Antibody mutations against a Nocardia YbaB/EbfC family DNA-binding protein

Target, the Nocardia YbaB/EbfC family protein: MTEDLDRLAHRVAELNAAVGEVRGTSYSPDGSVHIEVDIYGAITRLRLNEFAMEHGPERFAELIIDCHDRAHAAAVIDARSAYESVRAQQDSRGIR

Starting antibody Fv, numbered sequentially along each chain: VH: QVQLVQSGAEVKKPGASVKVSCKAFGYTFTHSSIHWVRQAPGQGLEWVGWIFPNDGFTRYAQKFQGRVTMTRDTSISTAYMELSRLRSDDTAVYYCARPSGFSPGGLDSWGQGTMVTVSS VL: DIQMTQSPSSVSASVGDRVTIACQASQYVIYFVNWYQQRPGKAPQLLIYKASRLHSGVPSRFSGSGSGTDFTLTINSLQPEDFATYYCQQQVSQTNTFGGGTKLEIK

Co-folded model of the target and the binder:
């Protein structure tokens, strides 16, 4: 029982670490906005080119919101893949 | 009037390389990405990758990683796609396309396509 | 990569009919799905972006809907020029993917 709980805790820790390292990125269609986020949607990098302001403020804001939404969705997708990859490795070790 | 004009048809043997060009007109070339999409005869569309001409940043579909190189020459507003170690199943029409500034993310401007035939 | 599965692969219909084409993503893509029309021998043309927004100049008989993983393109009152192949595309992952296409043929 104690050994089973220790194995479970280690498995959970590996999964949490792998998911927590994931970043999602996206560019706006013209390339003027580049956003990187963590799995919670917090911006970890933001790059704006000077020509981004040629759109005017309303379209500039829409490009940023869309780019952030895409980056976050990409992070969630990649987090699922990271989770599944580590899970598969854990299952292989358990079979041996 | 955005226009993308591609280089002409190519016939290649297996193992060779091909480089397709895409010249852009009617917009500032460095302000928008260029996507490459191919279509084998009678088949669907397949995304190959994209390049951002401003800084040369690229992303490739996993299938093409290691065989495709996308470049650009900003002085002549031209993007290039080079595919190496050609196989017969690389026979396709290769399109360049640009995303819309008004329909964000959608590819609203397409080149005429370049037929690349790979045969022994 | 995210797989996009279109159904049906082909459909026969008459002028004036209503046609619905489905596209299913293998993972959650929010609403970042585009639809394209391709006539024989021509490059694709954008119809719909962000699942439901009509591209400029596209007739209002075209509409898109869906979010998450399930998306549809609907053509109301088919016209002769609508007989073509239709593709969905996701734009969430770092690599884009297209659906396999749906060929719309005249009955």
């Amino acid at each position: 029982m104690t050994e089973d709980l220790d194995r479970l805790a280690h498995r959970v820790a590996e999964l949490n670490a792998a998911v927590g390292e994931v970043r999602g990125t996206s560019y706006s269609p013209d390339g003027s906005v580049h956003i990187e986020v963590d799995i919670y949607g917090a911006i970890t990098r933001l790059r704006l080119n000077e020509f981004a302001m040629e759109h005017g403020p309303e379209r500039f804001a829409e490009l940023i919101i869309d780019c952030h939404d895409r980056a976050h969705a990409a992070a969630v997708i990649d987090a699922r893949s990271a989770y599944e990859s580590v899970r598969a490795q854990q299952d292989s070790r358990g079979i041996r | 009037q955005v226009q993308l004009v591609q280089s002409g048809a190519e016939v290649k043997k297996p193992g060779a390389s091909v480089k397709v060009s895409c010249k852009a007109f009617g917009y500032t070339f460095t302000h928008s990405s260029i996507h490459w999409v191919r279509q084998a005869p009678g088949q669907g569309l397949e995304w190959v990758g994209w390049i951002f001409p401003n800084d040369g940043f690229t992303r490739y579909a996993q299938k093409f990683q290691g065989r495709v190189t996308m470049t650009r020459d900003t002085s002549i507003s031209t993007a290039y796609m080079e595919l190496s170690r050609l196989r017969s199943d690389d026979t396709a029409v290769y399109y360049c396309a640009r995303p819309s500034g008004f329909s964000p993310g959608g590819l609203d401007s397409w080149g005429q396509g370049t037929m690349v035939t790979v045969s022994s | 990569d995210i797989q996009m599965t279109q159904s049906p692969s082909s459909v026969s219909a008459s002028v004036g009919d209503r046609v619905t084409i489905a596209c299913q993503a293998s993972q959650y893509v929010i609403y970042f799905v585009n639809w394209y029309q391709q006539r024989p021998g021509k490059a694709p043309q954008l119809l719909i972006y962000k699942a439901s927004r009509l591209h400029s100049g596209v007739p209002s008989r075209f509409s898109g809907s869906g979010s998450g993983t399930d998306f549809t393109l609907t053509i109301n009152s088919l016209q002769p020029e609508d007989f073509a192949t239709y593709y969905c595309q996701q734009q969430v992952s770092q690599t884009n993917t297209f659906g396999g296409g749906t060929k719309l043929e005249i009955k």

All structures and binding effects here are computed, and only experiments could confirm them.

Step 1. Problem: What does heavy F52L, in CDR-H2, do to the starting design? Solution: Computed binding goes up, and this variant becomes the baseline. Phenylalanine lies against target loop residues D30, G31 and F51, whereas leucine keeps G31 and reaches the target's strand residue Y27. A smaller aliphatic side chain may fit here more comfortably, though the contacts alone do not explain the gain.

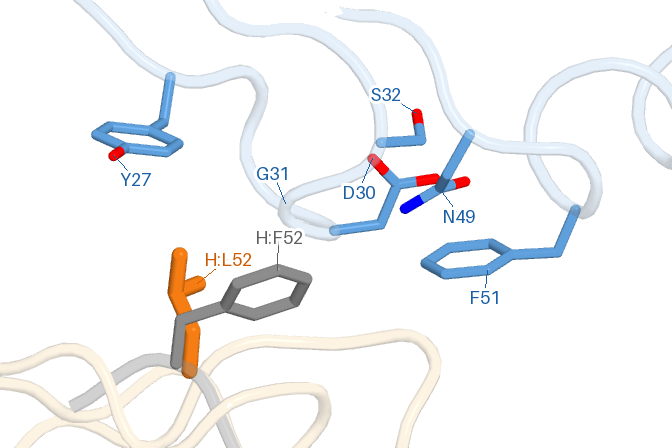
Heavy F52L near target Y27, D30, G31 and F51, with the old side chain gray, the new one orange and target residues blue. The close-ups each come from a single predicted structure, whose polar contacts are dashed; the text follows the consensus of the predictions, so the two can differ.

Step 2. Problem: How does the baseline respond to heavy L52T together with light F32W, in CDR-L1? Solution: Computed binding goes down sharply, so neither is kept. In the baseline, heavy L52 touches target Y27 and G31, and light F32 rests on target helix residues D66, D69 and R70. The variant cannot be placed reliably, leaving its contacts unknown, and neither mutation can be singled out.

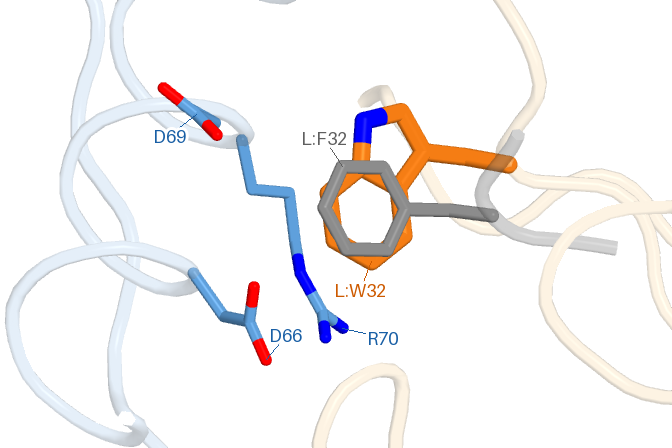
Light F32W beside target D66, D69 and R70.

Step 3. Problem: What if light F32W is paired with heavy G105Q, in CDR-H3? Solution: Computed binding goes down, and the baseline stands. Heavy G105 grazes target P29, while glutamine finds no lasting partner. Tryptophan keeps target D66 and R70 but loses D69. Contacts appear elsewhere, including heavy N54 with target F51, without rescuing the pair. Added bulk at either position could be responsible.

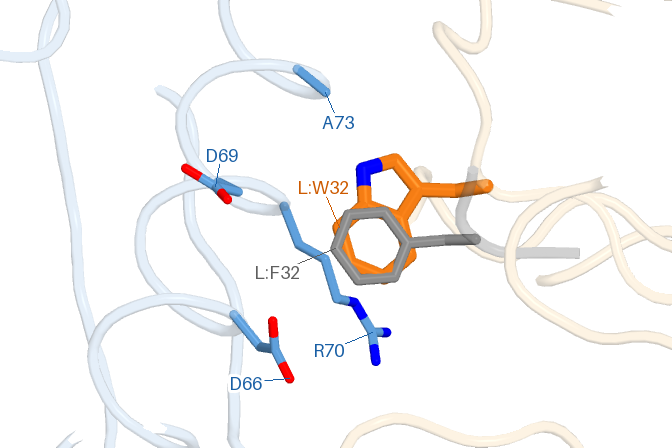
Light F32W with target D66, D69, R70 and A73.

Step 4. Problem: What follows from heavy S33V, in CDR-H1, plus light V92Y, in CDR-L3? Solution: Computed binding stays about level, and the pair is set aside. Heavy 33 trades its hydrogen bonds to the target P29 backbone for packing against D30. Light 92, previously touching only target A73, adds R70 and a hydrogen bond to the A74 backbone. A loss at one site may offset a gain at the other.

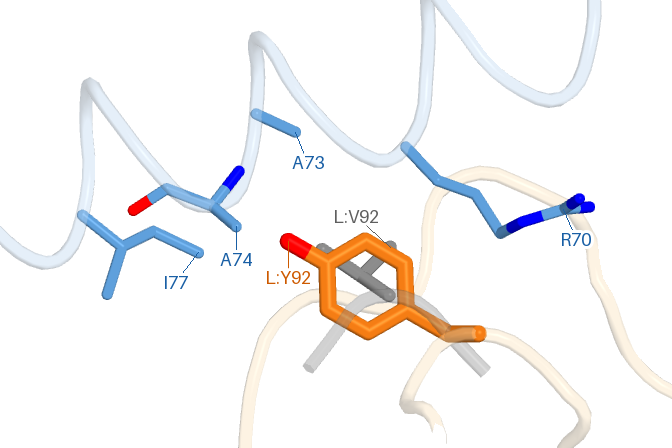
Light V92Y beside target R70, A73, A74 and I77.

Step 5. Problem: How do light K50L, in CDR-L2, and light V92S fare together? Solution: They send computed binding far down and are dropped. The model yields no trustworthy arrangement for this variant. Leucine cannot form the salt bridge that light K50 makes with target D66, and serine offers less nonpolar surface than the valine touching target A73. Either change might matter.

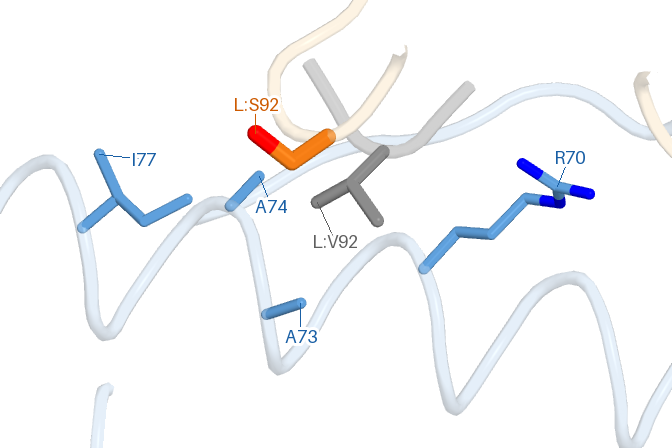
Light V92S with target R70, A73, A74 and I77.

Step 6. Problem: What does light V92F do alone? Solution: Computed binding goes up by a wide margin, making this the baseline. Valine reaches only target A73, but phenylalanine spans R70, A73, A74 and I77. Its broad ring probably suits the nonpolar patch that the small alanines leave exposed on this helix. Elsewhere, heavy S33 and H35 gain hydrogen bonds to the target backbone at D30 and P29, respectively.

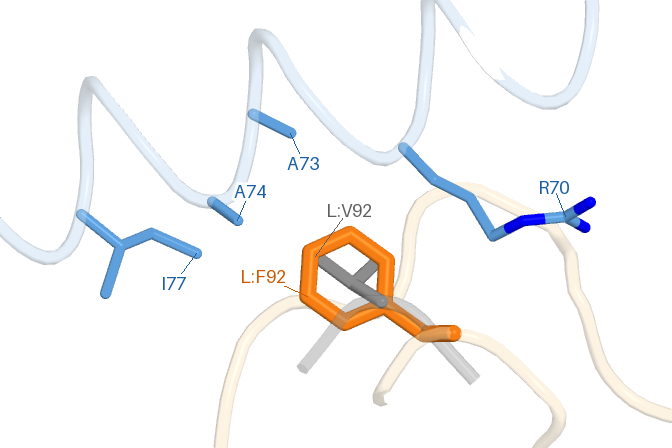
Light V92F beside target R70, A73, A74 and I77.

Step 7. Problem: What is the effect of heavy F102S, in CDR-H3? Solution: Computed binding hardly moves, and the baseline keeps phenylalanine. Serine gives up the ring's contact with target H55 but retains the hydrogen bond to target R59. That bond uses the antibody's backbone, which may explain why the side chain matters little.

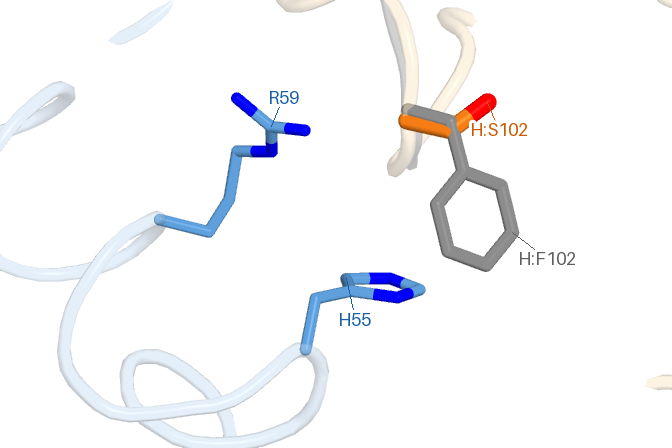
Heavy F102S near target H55 and R59.

Step 8. Problem: What happens with heavy L52I and light T95P, in CDR-L3? Solution: Computed binding goes up, and both join the baseline. Isoleucine touches target G31 just as leucine does, and light 95 has no stable target contact before or after. The backbones of heavy S100 and G101 gain hydrogen bonds to target R59 and H55, respectively, while heavy F102 and light Y31 each lose one. Branched isoleucine or rigid proline may adjust loop shape, but their shares cannot be separated.

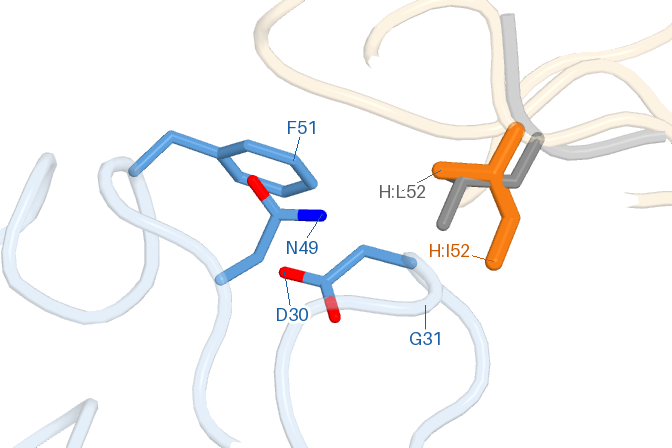
Heavy L52I among target D30, G31, N49 and F51.

Step 9. Problem: How does heavy S33V fare by itself? Solution: It takes computed binding down, so serine stays. Serine hydrogen bonds to the backbone of target P29 and D30, whereas valine merely leans on D30. The two bonds gained in step 8 also disappear. A small side chain bearing a hydroxyl seems better matched to this loop's exposed backbone.

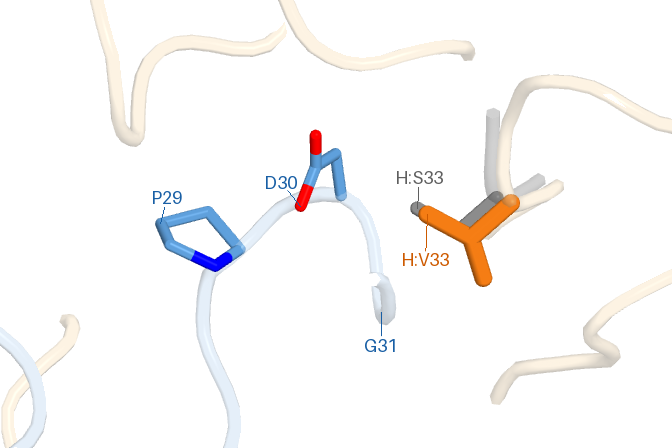
Heavy S33V beside target P29, D30 and G31.

Step 10. Problem: Which way does light F92I move the baseline? Solution: Computed binding goes down, and phenylalanine is retained. Isoleucine holds target R70 and A73 but misses A74 and I77, and the two bonds from step 8 are lost. Being hydrophobic is apparently not enough without the ring's reach along the helix.

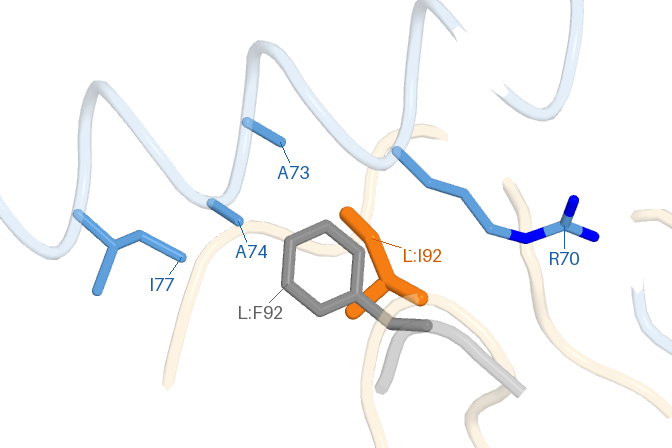
Light F92I with target R70, A73, A74 and I77.

Step 11. Problem: What comes of heavy S33I? Solution: Computed binding goes down steeply, leaving the baseline as it is. Isoleucine contacts target P29, D30 and G31 and preserves the backbone bond to D30. However, serine's hydrogen bond to target P29 is gone, as is the one from heavy H35. The bulkier group probably disturbs polar pairing that extra packing cannot replace.

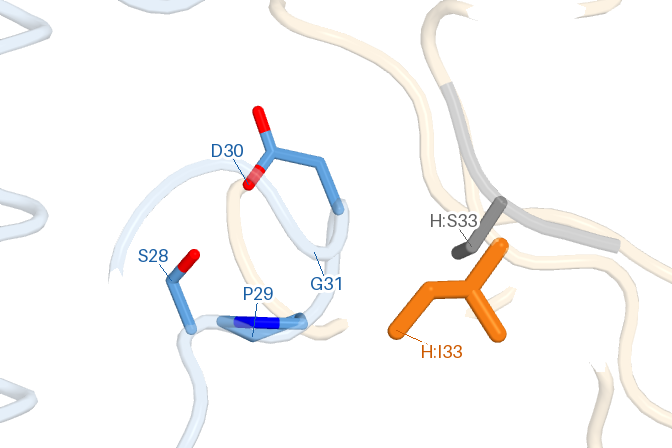
Heavy S33I near target S28, P29, D30 and G31.

Step 12. Problem: What does heavy R59Y, in CDR-H2, do? Solution: Computed binding is essentially unchanged, and the mutation is not adopted. Arginine only brushes target Y27, and tyrosine makes no persistent contact, suggesting a peripheral position. The two bonds from step 8 vanish here too, so their loss alone is unlikely to explain steps 9 and 10.

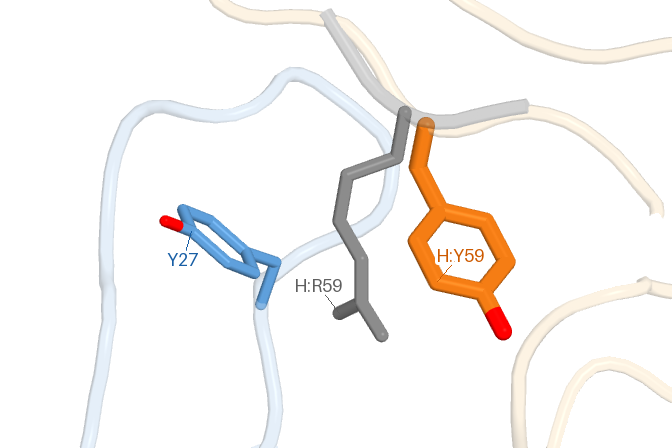
Heavy R59Y beside target Y27.

Step 13. Problem: How does heavy F57V, in the same loop, compare with the baseline? Solution: Computed binding holds roughly steady, and phenylalanine remains. The ring lies against target Y27, which valine scarcely reaches. Heavy I52 picks up contact with that tyrosine and may compensate, although heavy S100 and G101 lose their backbone hydrogen bonds to the target.

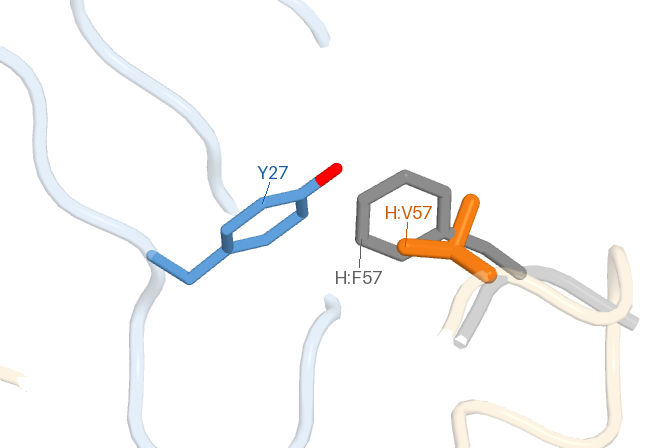
Heavy F57V next to target Y27.

Step 14. Problem: What results from heavy S33R with heavy P104R, in CDR-H3? Solution: Computed binding goes down heavily, and both are discarded. In the baseline, serine bonds to target P29 and D30, and proline sits against target E62. No dependable structure emerges for the variant. Long, charged arginines might crowd either site, but there are no contacts to confirm this.

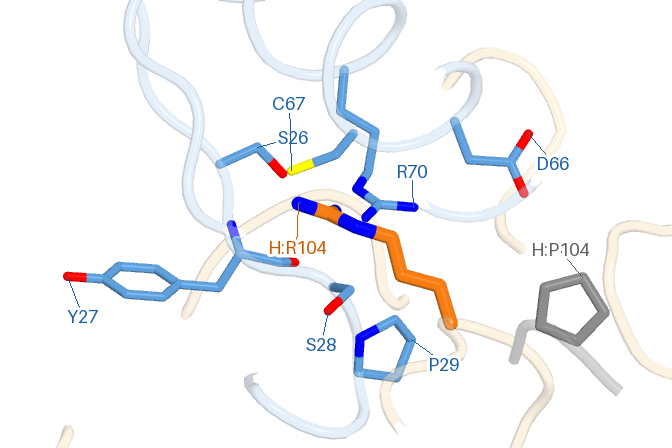
Heavy P104R, overlaid on the baseline's pose, near target Y27, P29, D66 and R70.

Step 15. Problem: What does light F92V do to the baseline? Solution: Computed binding goes far down, so phenylalanine stays. Valine keeps target A73 but gives up R70, A74 and I77. Light Q27 regains target I77 without making up the difference. This mirrors step 6 and supports the idea that covering this helix face matters.

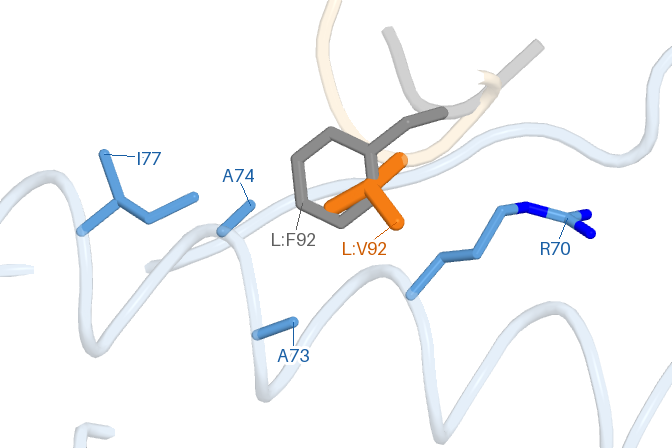
Light F92V beside target R70, A73, A74 and I77.

The best design overall is the baseline from step 8, which differs from the start by heavy F52I, light V92F and light T95P. Its computed binding is far above the start's, and its interface is predicted with confidence.

Final sequence: VH: QVQLVQSGAEVKKPGASVKVSCKAFGYTFTHSSIHWVRQAPGQGLEWVGWIIPNDGFTRYAQKFQGRVTMTRDTSISTAYMELSRLRSDDTAVYYCARPSGFSPGGLDSWGQGTMVTVSS VL: DIQMTQSPSSVSASVGDRVTIACQASQYVIYFVNWYQQRPGKAPQLLIYKASRLHSGVPSRFSGSGSGTDFTLTINSLQPEDFATYYCQQQFSQPNTFGGGTKLEIK

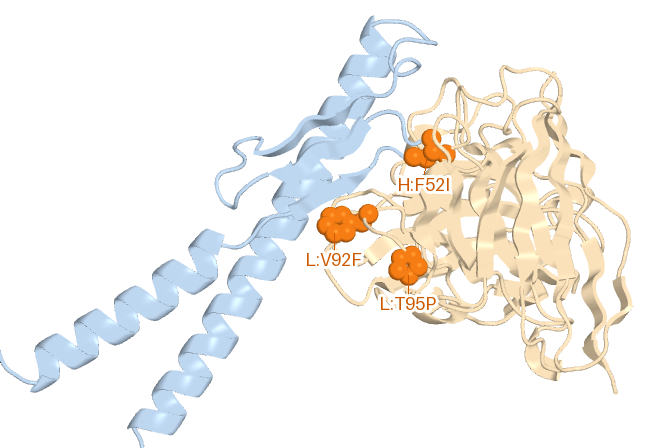
The whole final complex, with the target pale blue, the antibody pale orange and side chains that differ from the start as orange spheres.

What does this target want from a binder? The predictions favor an aromatic ring at light 92, covering the target helix from R70 to I77. Phenylalanine outranks isoleucine and valine, while tyrosine appears only in a pair. They also favor a small hydrogen-bonding serine at heavy 33, which joins heavy H35 in engaging the target backbone at P29. At heavy 52, beside target G31, they prefer an aliphatic residue: leucine, or isoleucine when accompanied by light P95.

The final model also places light F32 against target D66 and R70, with salt bridges from light K50 to target E62 and D66 and from light R53 to target E62. Keeping that ring and those positive charges is reasonable, though no step isolates them. Heavy 57, 59 and 102 tolerate the substitutions tried.

The predictions argue against branched hydrophobic residues at heavy 33 and smaller side chains at light 92. On evidence from pairs alone, they also suggest caution with tryptophan at light 32, leucine at light 50, threonine at heavy 52, glutamine at heavy 105, and arginine at heavy 33 or 104.